Interviewer: The target is quercetin 2,3-dioxygenase from Klebsiella variicola, possibly just one domain: MSKPEPSADVLAIQCIALQPQLPGLPIPYWIPNDEGERWLLAGMVMNILARPVDNNQQYEIVTWTGGRDAGLPLHAHQQAQQALYLVAGQASLWLNGQHYQLQTGDYVSIPPGYEVAFRCKAHRTRLLHFISGGALTPALCAAAVPWAGYIQPAGIAAPLSVSQKQTIAGLTALRWAEDSWPTTWPAAGAVSALPGGRRPYVLCKFTQILQIPQG

The starting design is a 90-residue minibinder: MDDEDEYTEEELEEIERDYEEEVEKQKENFRRQVGKNLREIESILKSEGELSEESIEEIKLLLKFIGEIVKLFKKNMRIFKKGYEERKRR

Predicted starting complex, target first:
Amino acid sequence: MSKPEPSADVLAIQCIALQPQLPGLPIPYWIPNDEGERWLLAGMVMNILARPVDNNQQYEIVTWTGGRDAGLPLHAHQQAQQALYLVAGQASLWLNGQHYQLQTGDYVSIPPGYEVAFRCKAHRTRLLHFISGGALTPALCAAAVPWAGYIQPAGIAAPLSVSQKQTIAGLTALRWAEDSWPTTWPAAGAVSALPGGRRPYVLCKFTQILQIPQG
Amino acid sequence: MDDEDEYTEEELEEIERDYEEEVEKQKENFRRQVGKNLREIESILKSEGELSEESIEEIKLLLKFIGEIVKLFKKNMRIFKKGYEERKRR
């Protein structure tokens, strides 16, 4: 029998040993701000707040912290419900054929099958990323580097390589678009600027009309 | 498109402060984690009685942890320094 070699599990344990650990089972826990397991991917720090094993496979929660031009390129996940919340900084969002500028406090719902991308537009831009129904976080970690720091490397927007994209797409029902940051998508107004408090939560004007009261 | 979204002077100063602080935090974390594992090894070696098979295997695991911590620290610092140097060239 050959000697034991470090596995991906051993590397994950050592990453965790440098950082506070998630419980690994569905019990209450608290993670102070910026604490927790951290990975470097796409020029951003991905801070893991919840894995499926922590909550009976119900959801995943991560934050992304990055500088200008770092982001997740255009993709669609066939099973995962995703949501994004802009915690700090500025970000551009591509969603459902349109391009948006997000402001702090904006919330975005992304059902399965919709193409989405985001790109940071300021230093220390931070987004909260909710994911349900797709095991997206394990796939992202498989293409990422464990990170002991709290911020991204200064000044580098590090796009995903072809190899990283293939790794992620091989582990979850995610497909990357050919054009990562489409310049041909029409600009839309900021979501928070919608008038009157009417069902501003509908970004598709025609297919969601039944949910909007006569205004 | 980098020219359209250039950092302000205030942002550049913040990035520089964050870089310096981060380097010191990573060094401190490294020292703490390696030290923790070394103290655990020392504790096992100072235990009364003979060194059991289980104790020897535990020491081997702790040494592997230290090796991986060193590899991670070196990789992280290399990546971080490369990013800093790239920014200064601009």
């Amino acid at each position: 029998m050959s000697k034991p070699e470090p596995s991906a599990d051993v590397l994950a344990i050592q990453c965790i040993a440098l950082q506070p650990q998630l419980p690994g089972l569905p019990i209450p826990y608290w993670i102070p701000n910026d604490e927790g397991e951290r990975w470097l991917l796409a020029g951003m720090v991905m801070n893991i707040l919840a894995r499926p094993v922590d909550n009976n496979q119900q959801y995943e929660i991560v934050t992304w912290t990055g500088g200008r031009d770092a982001g997740l390129p255009l993709h669609a996940h066939q099973q995962a419900q995703q949501a994004l919340y802009l915690v700090a900084g500025q970000a551009s969002l591509w969603l459902n054929g349109q391009h948006y500028q997000l402001q702090t406090g904006d919330y975005v719902s992304i059902p399965p099958g919709y193409e989405v991308a985001f790109r940071c537009k300021a230093h220390r831009t931070r987004l909260l990323h909710f994911i349900s129904g797709g095991a997206l976080t394990p796939a992202l970690c498989a293409a990422a580097v464990p990170w002991a720091g709290y911020i991204q490397p200064a000044g580098i927007a590090a796009p995903l390589s072809v190899s990283q994209k293939q790794t992620i797409a091989g582990l979850t029902a995610l497909r990357w678009a050919e054009d990562s940051w489409p310049t041909t998508w029409p600009a839309a107004g900021a979501v928070s600027a919608l008038p009157g408090g009417r069902r501003p939560y509908v970004l598709c004007k025609f297919t969601q009309i039944l949910q909007i009261p006569q205004g | 498109m980098d020219d359209e979204d250039e950092y302000t002077e205030e942002e550049l100063e913040e990035i520089e402060r964050d870089y310096e602080e981060e380097v010191e935090k990573q060094k401190e974390n490294f020292r703490r984690q390696v030290g923790k594992n070394l103290r655990e090894i020392e504790s096992i070696l100072k235990s009364e009685g003979e060194l059991s098979e289980e104790s020897i295997e535990e020491i081997k695991l702790l040494l592997k942890f230290i090796g991986e911590i060193v590899k991670l620290f070196k990789k992280n610092m290399r990546i971080f320094k490369k990013g800093y140097e790239e920014r200064k060239r601009r």

Where do they meet?

Designer: The binder's first helix and preceding loop lie against target Arg68, His123 and Arg124. Both helices meet the target loop from Val145 to Ile156, and both reach the target's N-terminal helix. Nothing here has been made or assayed; all structures and outcomes are computed.

Interviewer: How does Q33L+K64Q+F65N+G83Y fare?

Designer: It is predicted to be tolerated, without benefit, so the starting design stays. In a different pose, binder Tyr83 reaches target Ala8, while Asn65 loses phenylalanine's contact with target Gln14.

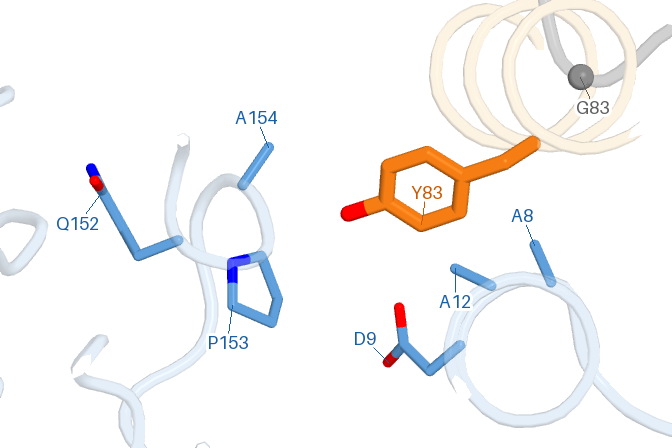
G83Y near target Ala8 and Pro153, with the old binder overlaid on the new pose (old side chain gray, new orange, target blue). Only one of the repeated predictions is pictured each time, with dashes for its possible hydrogen bonds; some don't hold up in repeat predictions, and the text doesn't count them.

Interviewer: And E11Q+D18E+N29Q+Y84F?

Designer: The calculation disfavors it and finds no reliable pose. Binder Glu11 and Asp18 normally form salt bridges with target Arg68 and Arg124; neutralizing one and lengthening the other may disturb both pairs.

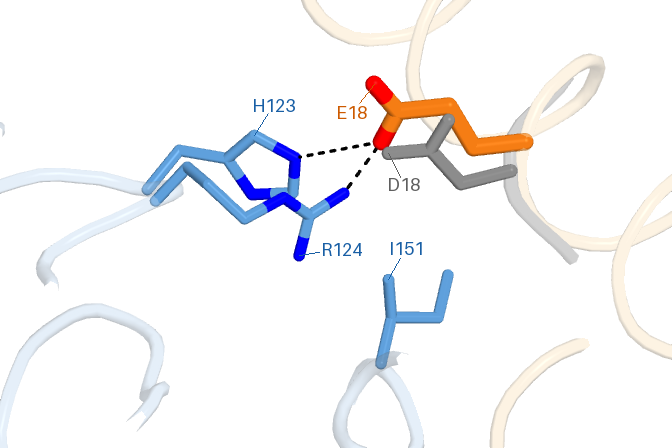
D18E beside target His123 and Arg124.

Interviewer: What about N76S+R87Q?

Designer: It is predicted to be advantageous and becomes the current lead. In the second helix, Ser76 gives up a hydrogen bond to target Pro146, keeps one to the Ala148 backbone, and nestles against Trp147 and Ala148. A smaller polar group may fit this loop better, though Gln87, still touching target Ala154, could contribute.

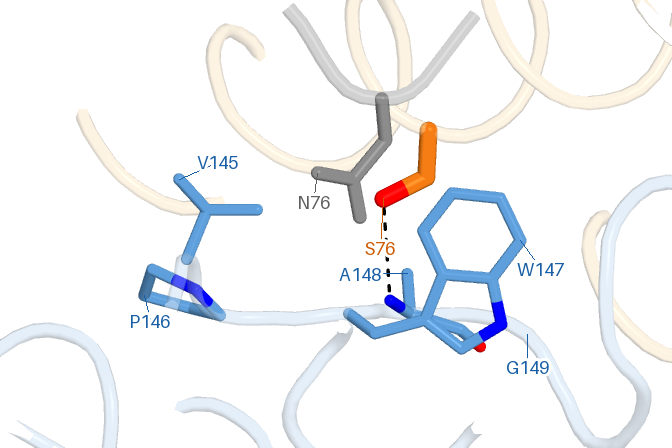
N76S beside target Pro146, Trp147 and Ala148.

Interviewer: What does E4T+E22Y+Q26I+L72M do?

Designer: It is predicted to be severely damaging, with no dependable placement. It removes binder Glu4's salt bridge to target Lys121 and replaces Glu22, which hydrogen-bonds to the target's Tyr150 backbone, with a bulky ring. Disturbing the well-packed binder Leu72 may also hurt.

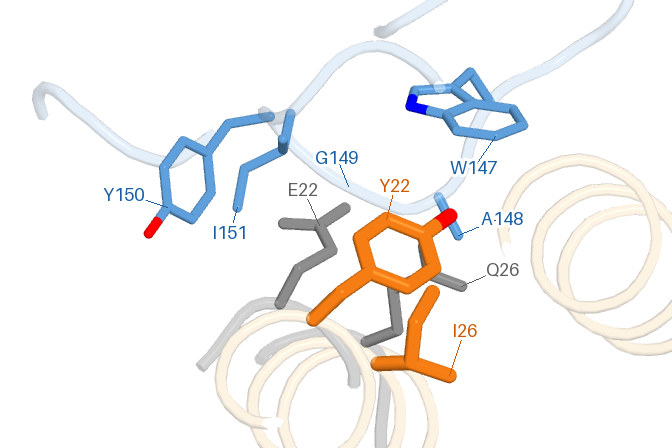
E22Y and Q26I near target Gly149 and Tyr150.

Interviewer: And E22D+K25R+F65I+F80H?

Designer: This mutant is favored by the calculation and carried forward. Binder Asp22 keeps that backbone bond with a shorter acid. Arg25 still lies against target Tyr150 and adds salt bridges to Asp34 and Glu35, plausibly through its broad guanidinium group. Binder Ile65 adds target Ile16 to its contact with Ile13, while His80 covers less of the target loop than phenylalanine. No single mutation can take the credit.

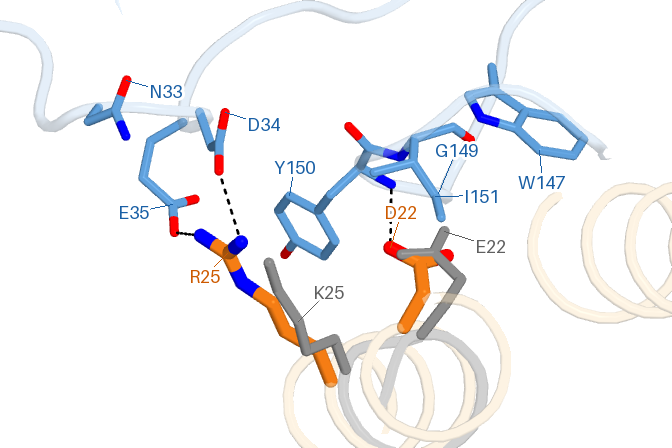
E22D and K25R with target Asp34, Glu35 and Tyr150.

Interviewer: How about Y19E+I65P?

Designer: The calculation disfavors it. Binder Glu19 gains a hydrogen bond to the target's Ala154 backbone, but Pro65 loses both target isoleucines and probably strains its own helix.

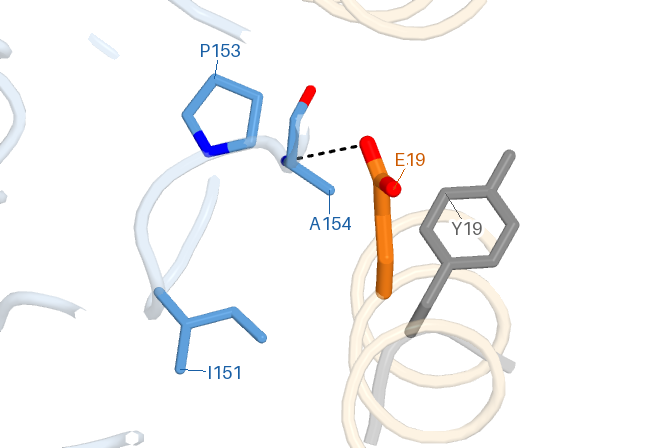
Y19E near target Pro153 and Ala154.

Interviewer: What happens with I15A+D22S+I65T+E68Q?

Designer: It is strongly disfavored by the calculation, and its pose is uncertain. Smaller side chains at binder positions 15 and 65 probably sacrifice packing against target His123 and Ile13, and serine may not reproduce Asp22's hydrogen bond.

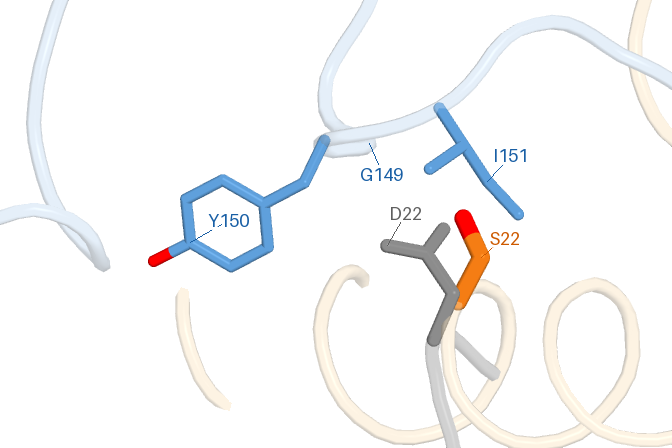
D22S beside target Gly149, Tyr150 and Ile151.

Interviewer: And D22Y+R25W+Q33H+E86T?

Designer: Predicted to be very damaging, with no trustworthy pose. Tryptophan cannot supply binder Arg25's salt bridges, and two new rings may crowd target Tyr150.

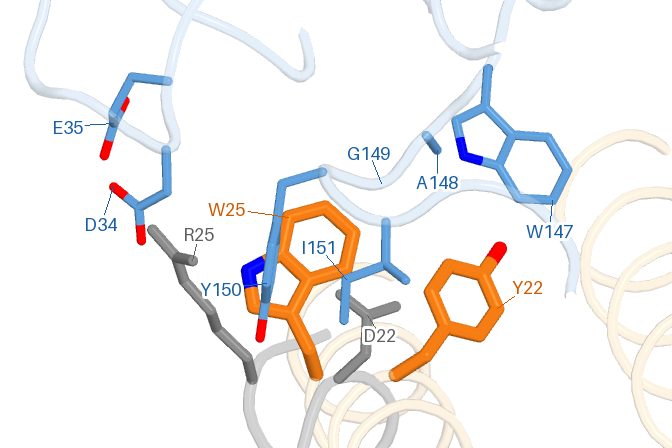
R25W and D22Y near target Asp34, Glu35 and Tyr150.

Interviewer: What of M1F+E4I+I69V+Y84F?

Designer: This mutant is disfavored by the calculation. Binder position 4 loses a backbone hydrogen bond to target Arg68, and Val69, one carbon smaller than isoleucine, no longer rests on target Ala17. Neither phenylalanine adds contact.

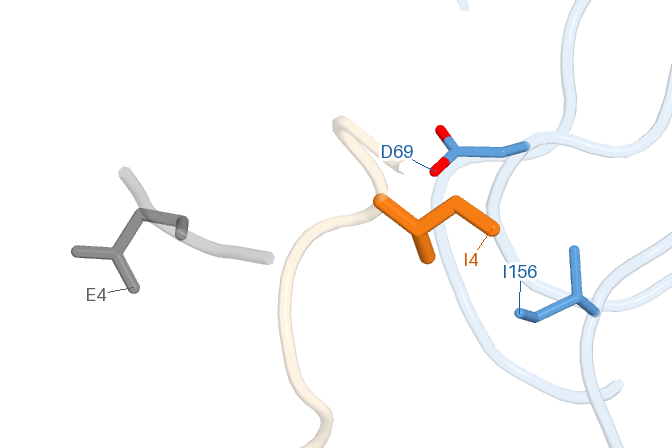
E4I with target Asp69 and Ile156, the old binder overlaid on the new pose.

Interviewer: How does E6K+R25E do?

Designer: It is predicted to be highly damaging. Reversing the charge at binder position 25 removes the bridges to target Asp34 and Glu35, which would likely repel glutamate. The pose shifts, and Glu25 pairs with target Arg124 instead, so a new salt bridge need not mean a better design. Binder Lys6 makes no lasting contact.

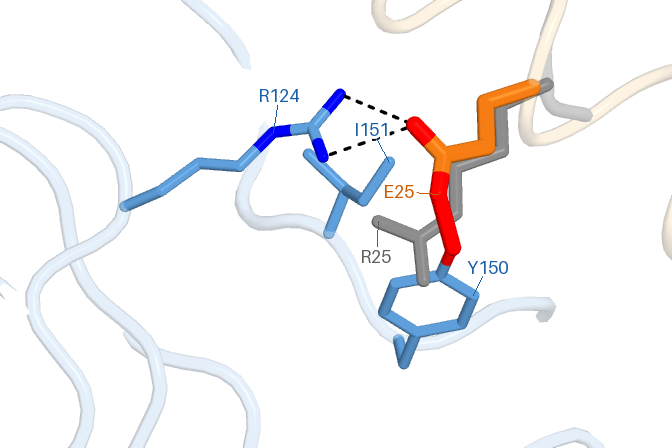
R25E with target Arg124 and Tyr150, the old binder overlaid on the new pose.

Interviewer: And Q26M+F73Y?

Designer: The calculation favors it, making it the current lead. Binder Met26 touches target Ala148 and Gly149 just as glutamine does, and Tyr73 only grazes Ala148. These contacts do not explain the gain.

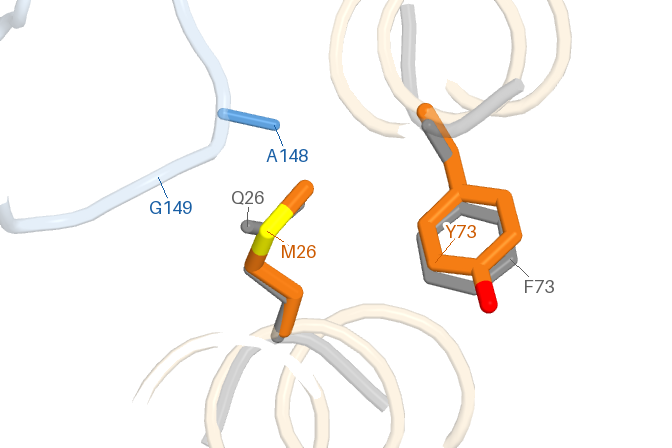
Q26M and F73Y beside target Ala148 and Gly149.

Interviewer: What about D18Q+G83I?

Designer: The calculation strongly disfavors it. Neutral Gln18 forfeits the binder's salt bridge to target Arg124 and hydrogen bond to His123. Binder Ile83 gains packing against target Pro153 and Ala154, which apparently cannot compensate and may itself be unwelcome.

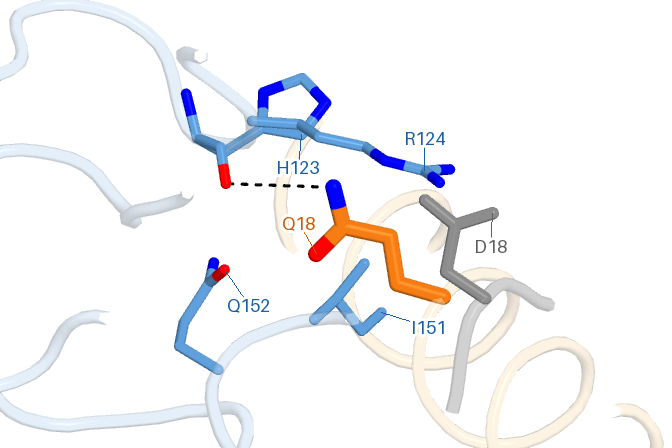
D18Q beside target His123 and Arg124.

Interviewer: And N29Q+H80K?

Designer: It is predicted to be severely damaging. Binder Gln29 trades a hydrogen bond with target Gln19 for bonds to Arg38, Tyr150 and the Ala148 backbone. Binder Lys80 stays against target Trp147 and bonds to the Ile151 backbone. The contacts offer no clear cause, though burying lysine's charge could be costly.

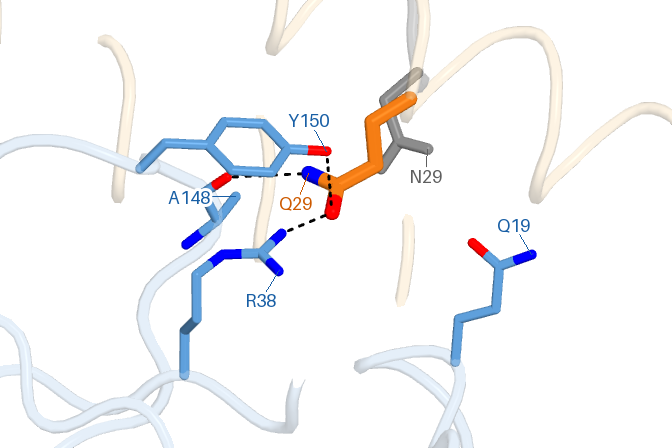
N29Q among target Gln19, Arg38, Ala148 and Tyr150.

Interviewer: How does Y7L+D22E+L72F+H80I fare?

Designer: It is heavily disfavored by the calculation, with no convincing pose. Binder Leu72 fits between target Ala17, Leu18 and the Trp147 loop, where phenylalanine may be too large. Leucine also cannot make binder Tyr7's side-chain hydrogen bond to the target's Arg68 backbone.

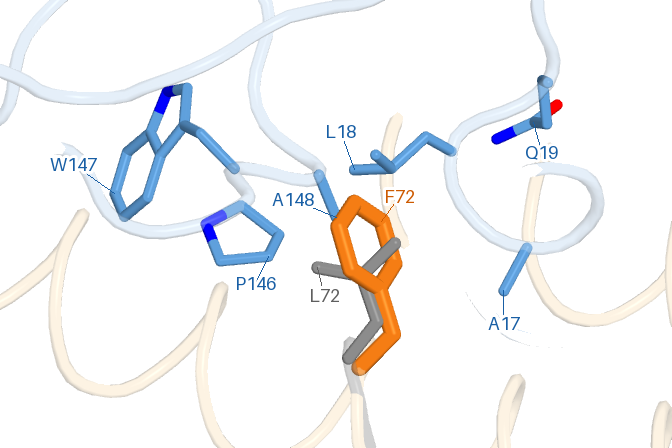
L72F near target Leu18 and Trp147, with the mutant overlaid on the earlier pose.

Interviewer: What does S76N+G83Y do?

Designer: It is predicted to be very damaging. Binder Asn76 lacks serine's backbone bond to target Ala148, Tyr83 reaches target His123, and the shifted binder loses its Asp18 salt bridge. Both residues occur in the tolerated first mutant, so their cost seems to depend on context.

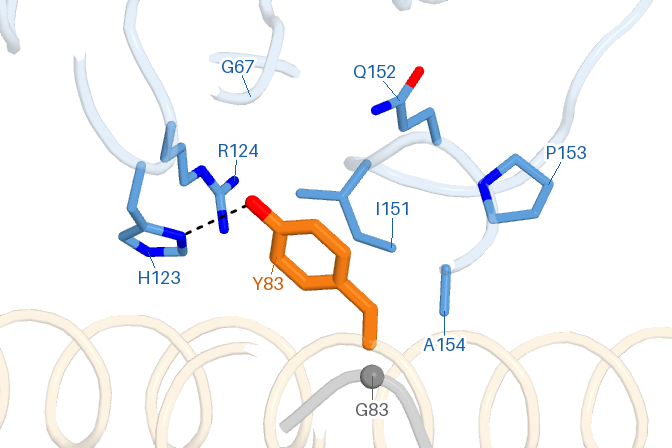
G83Y with target His123, Ile151 and Ala154, the old binder overlaid on the new pose.

Interviewer: Which design is best overall?

Designer: The one carrying E22D+K25R+Q26M+F65I+F73Y+N76S+F80H+R87Q, strongly favored by the calculation over the start: MDDEDEYTEEELEEIERDYEEDVERMKENFRRQVGKNLREIESILKSEGELSEESIEEIKLLLKIIGEIVKLYKKSMRIHKKGYEEQKRR

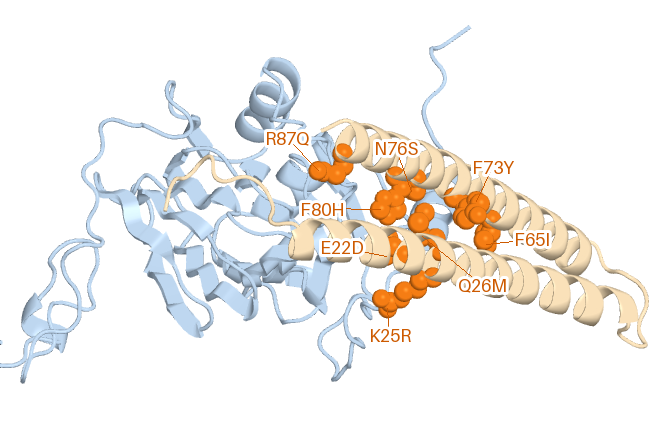
The final complex, with target pale blue, binder pale orange and side chains differing from the start as orange spheres.

Interviewer: What does this target want from a binder?

Designer: Along the first helix, the predictions favor matched charges: Glu11 for target Arg68, Asp18 for target His123 and Arg124, and Arg25 for target Asp34 and Glu35. An acid at binder position 22 engages the target's Tyr150 backbone, while binder Tyr7 and Ile15 cover His123.

Along the second, they favor aliphatic Ile65, Ile69 and Leu72 against the target's N-terminal helix, with small, polar Ser76 and the His80 ring beside target Trp147.

They argue against neutralizing binder position 18, reversing the charge at 25, or placing rings at 22 or 72, proline at 65 or lysine at 80. Bulk at 83 shows no benefit. Because every mutant combines several mutations, each of these preferences remains an inference.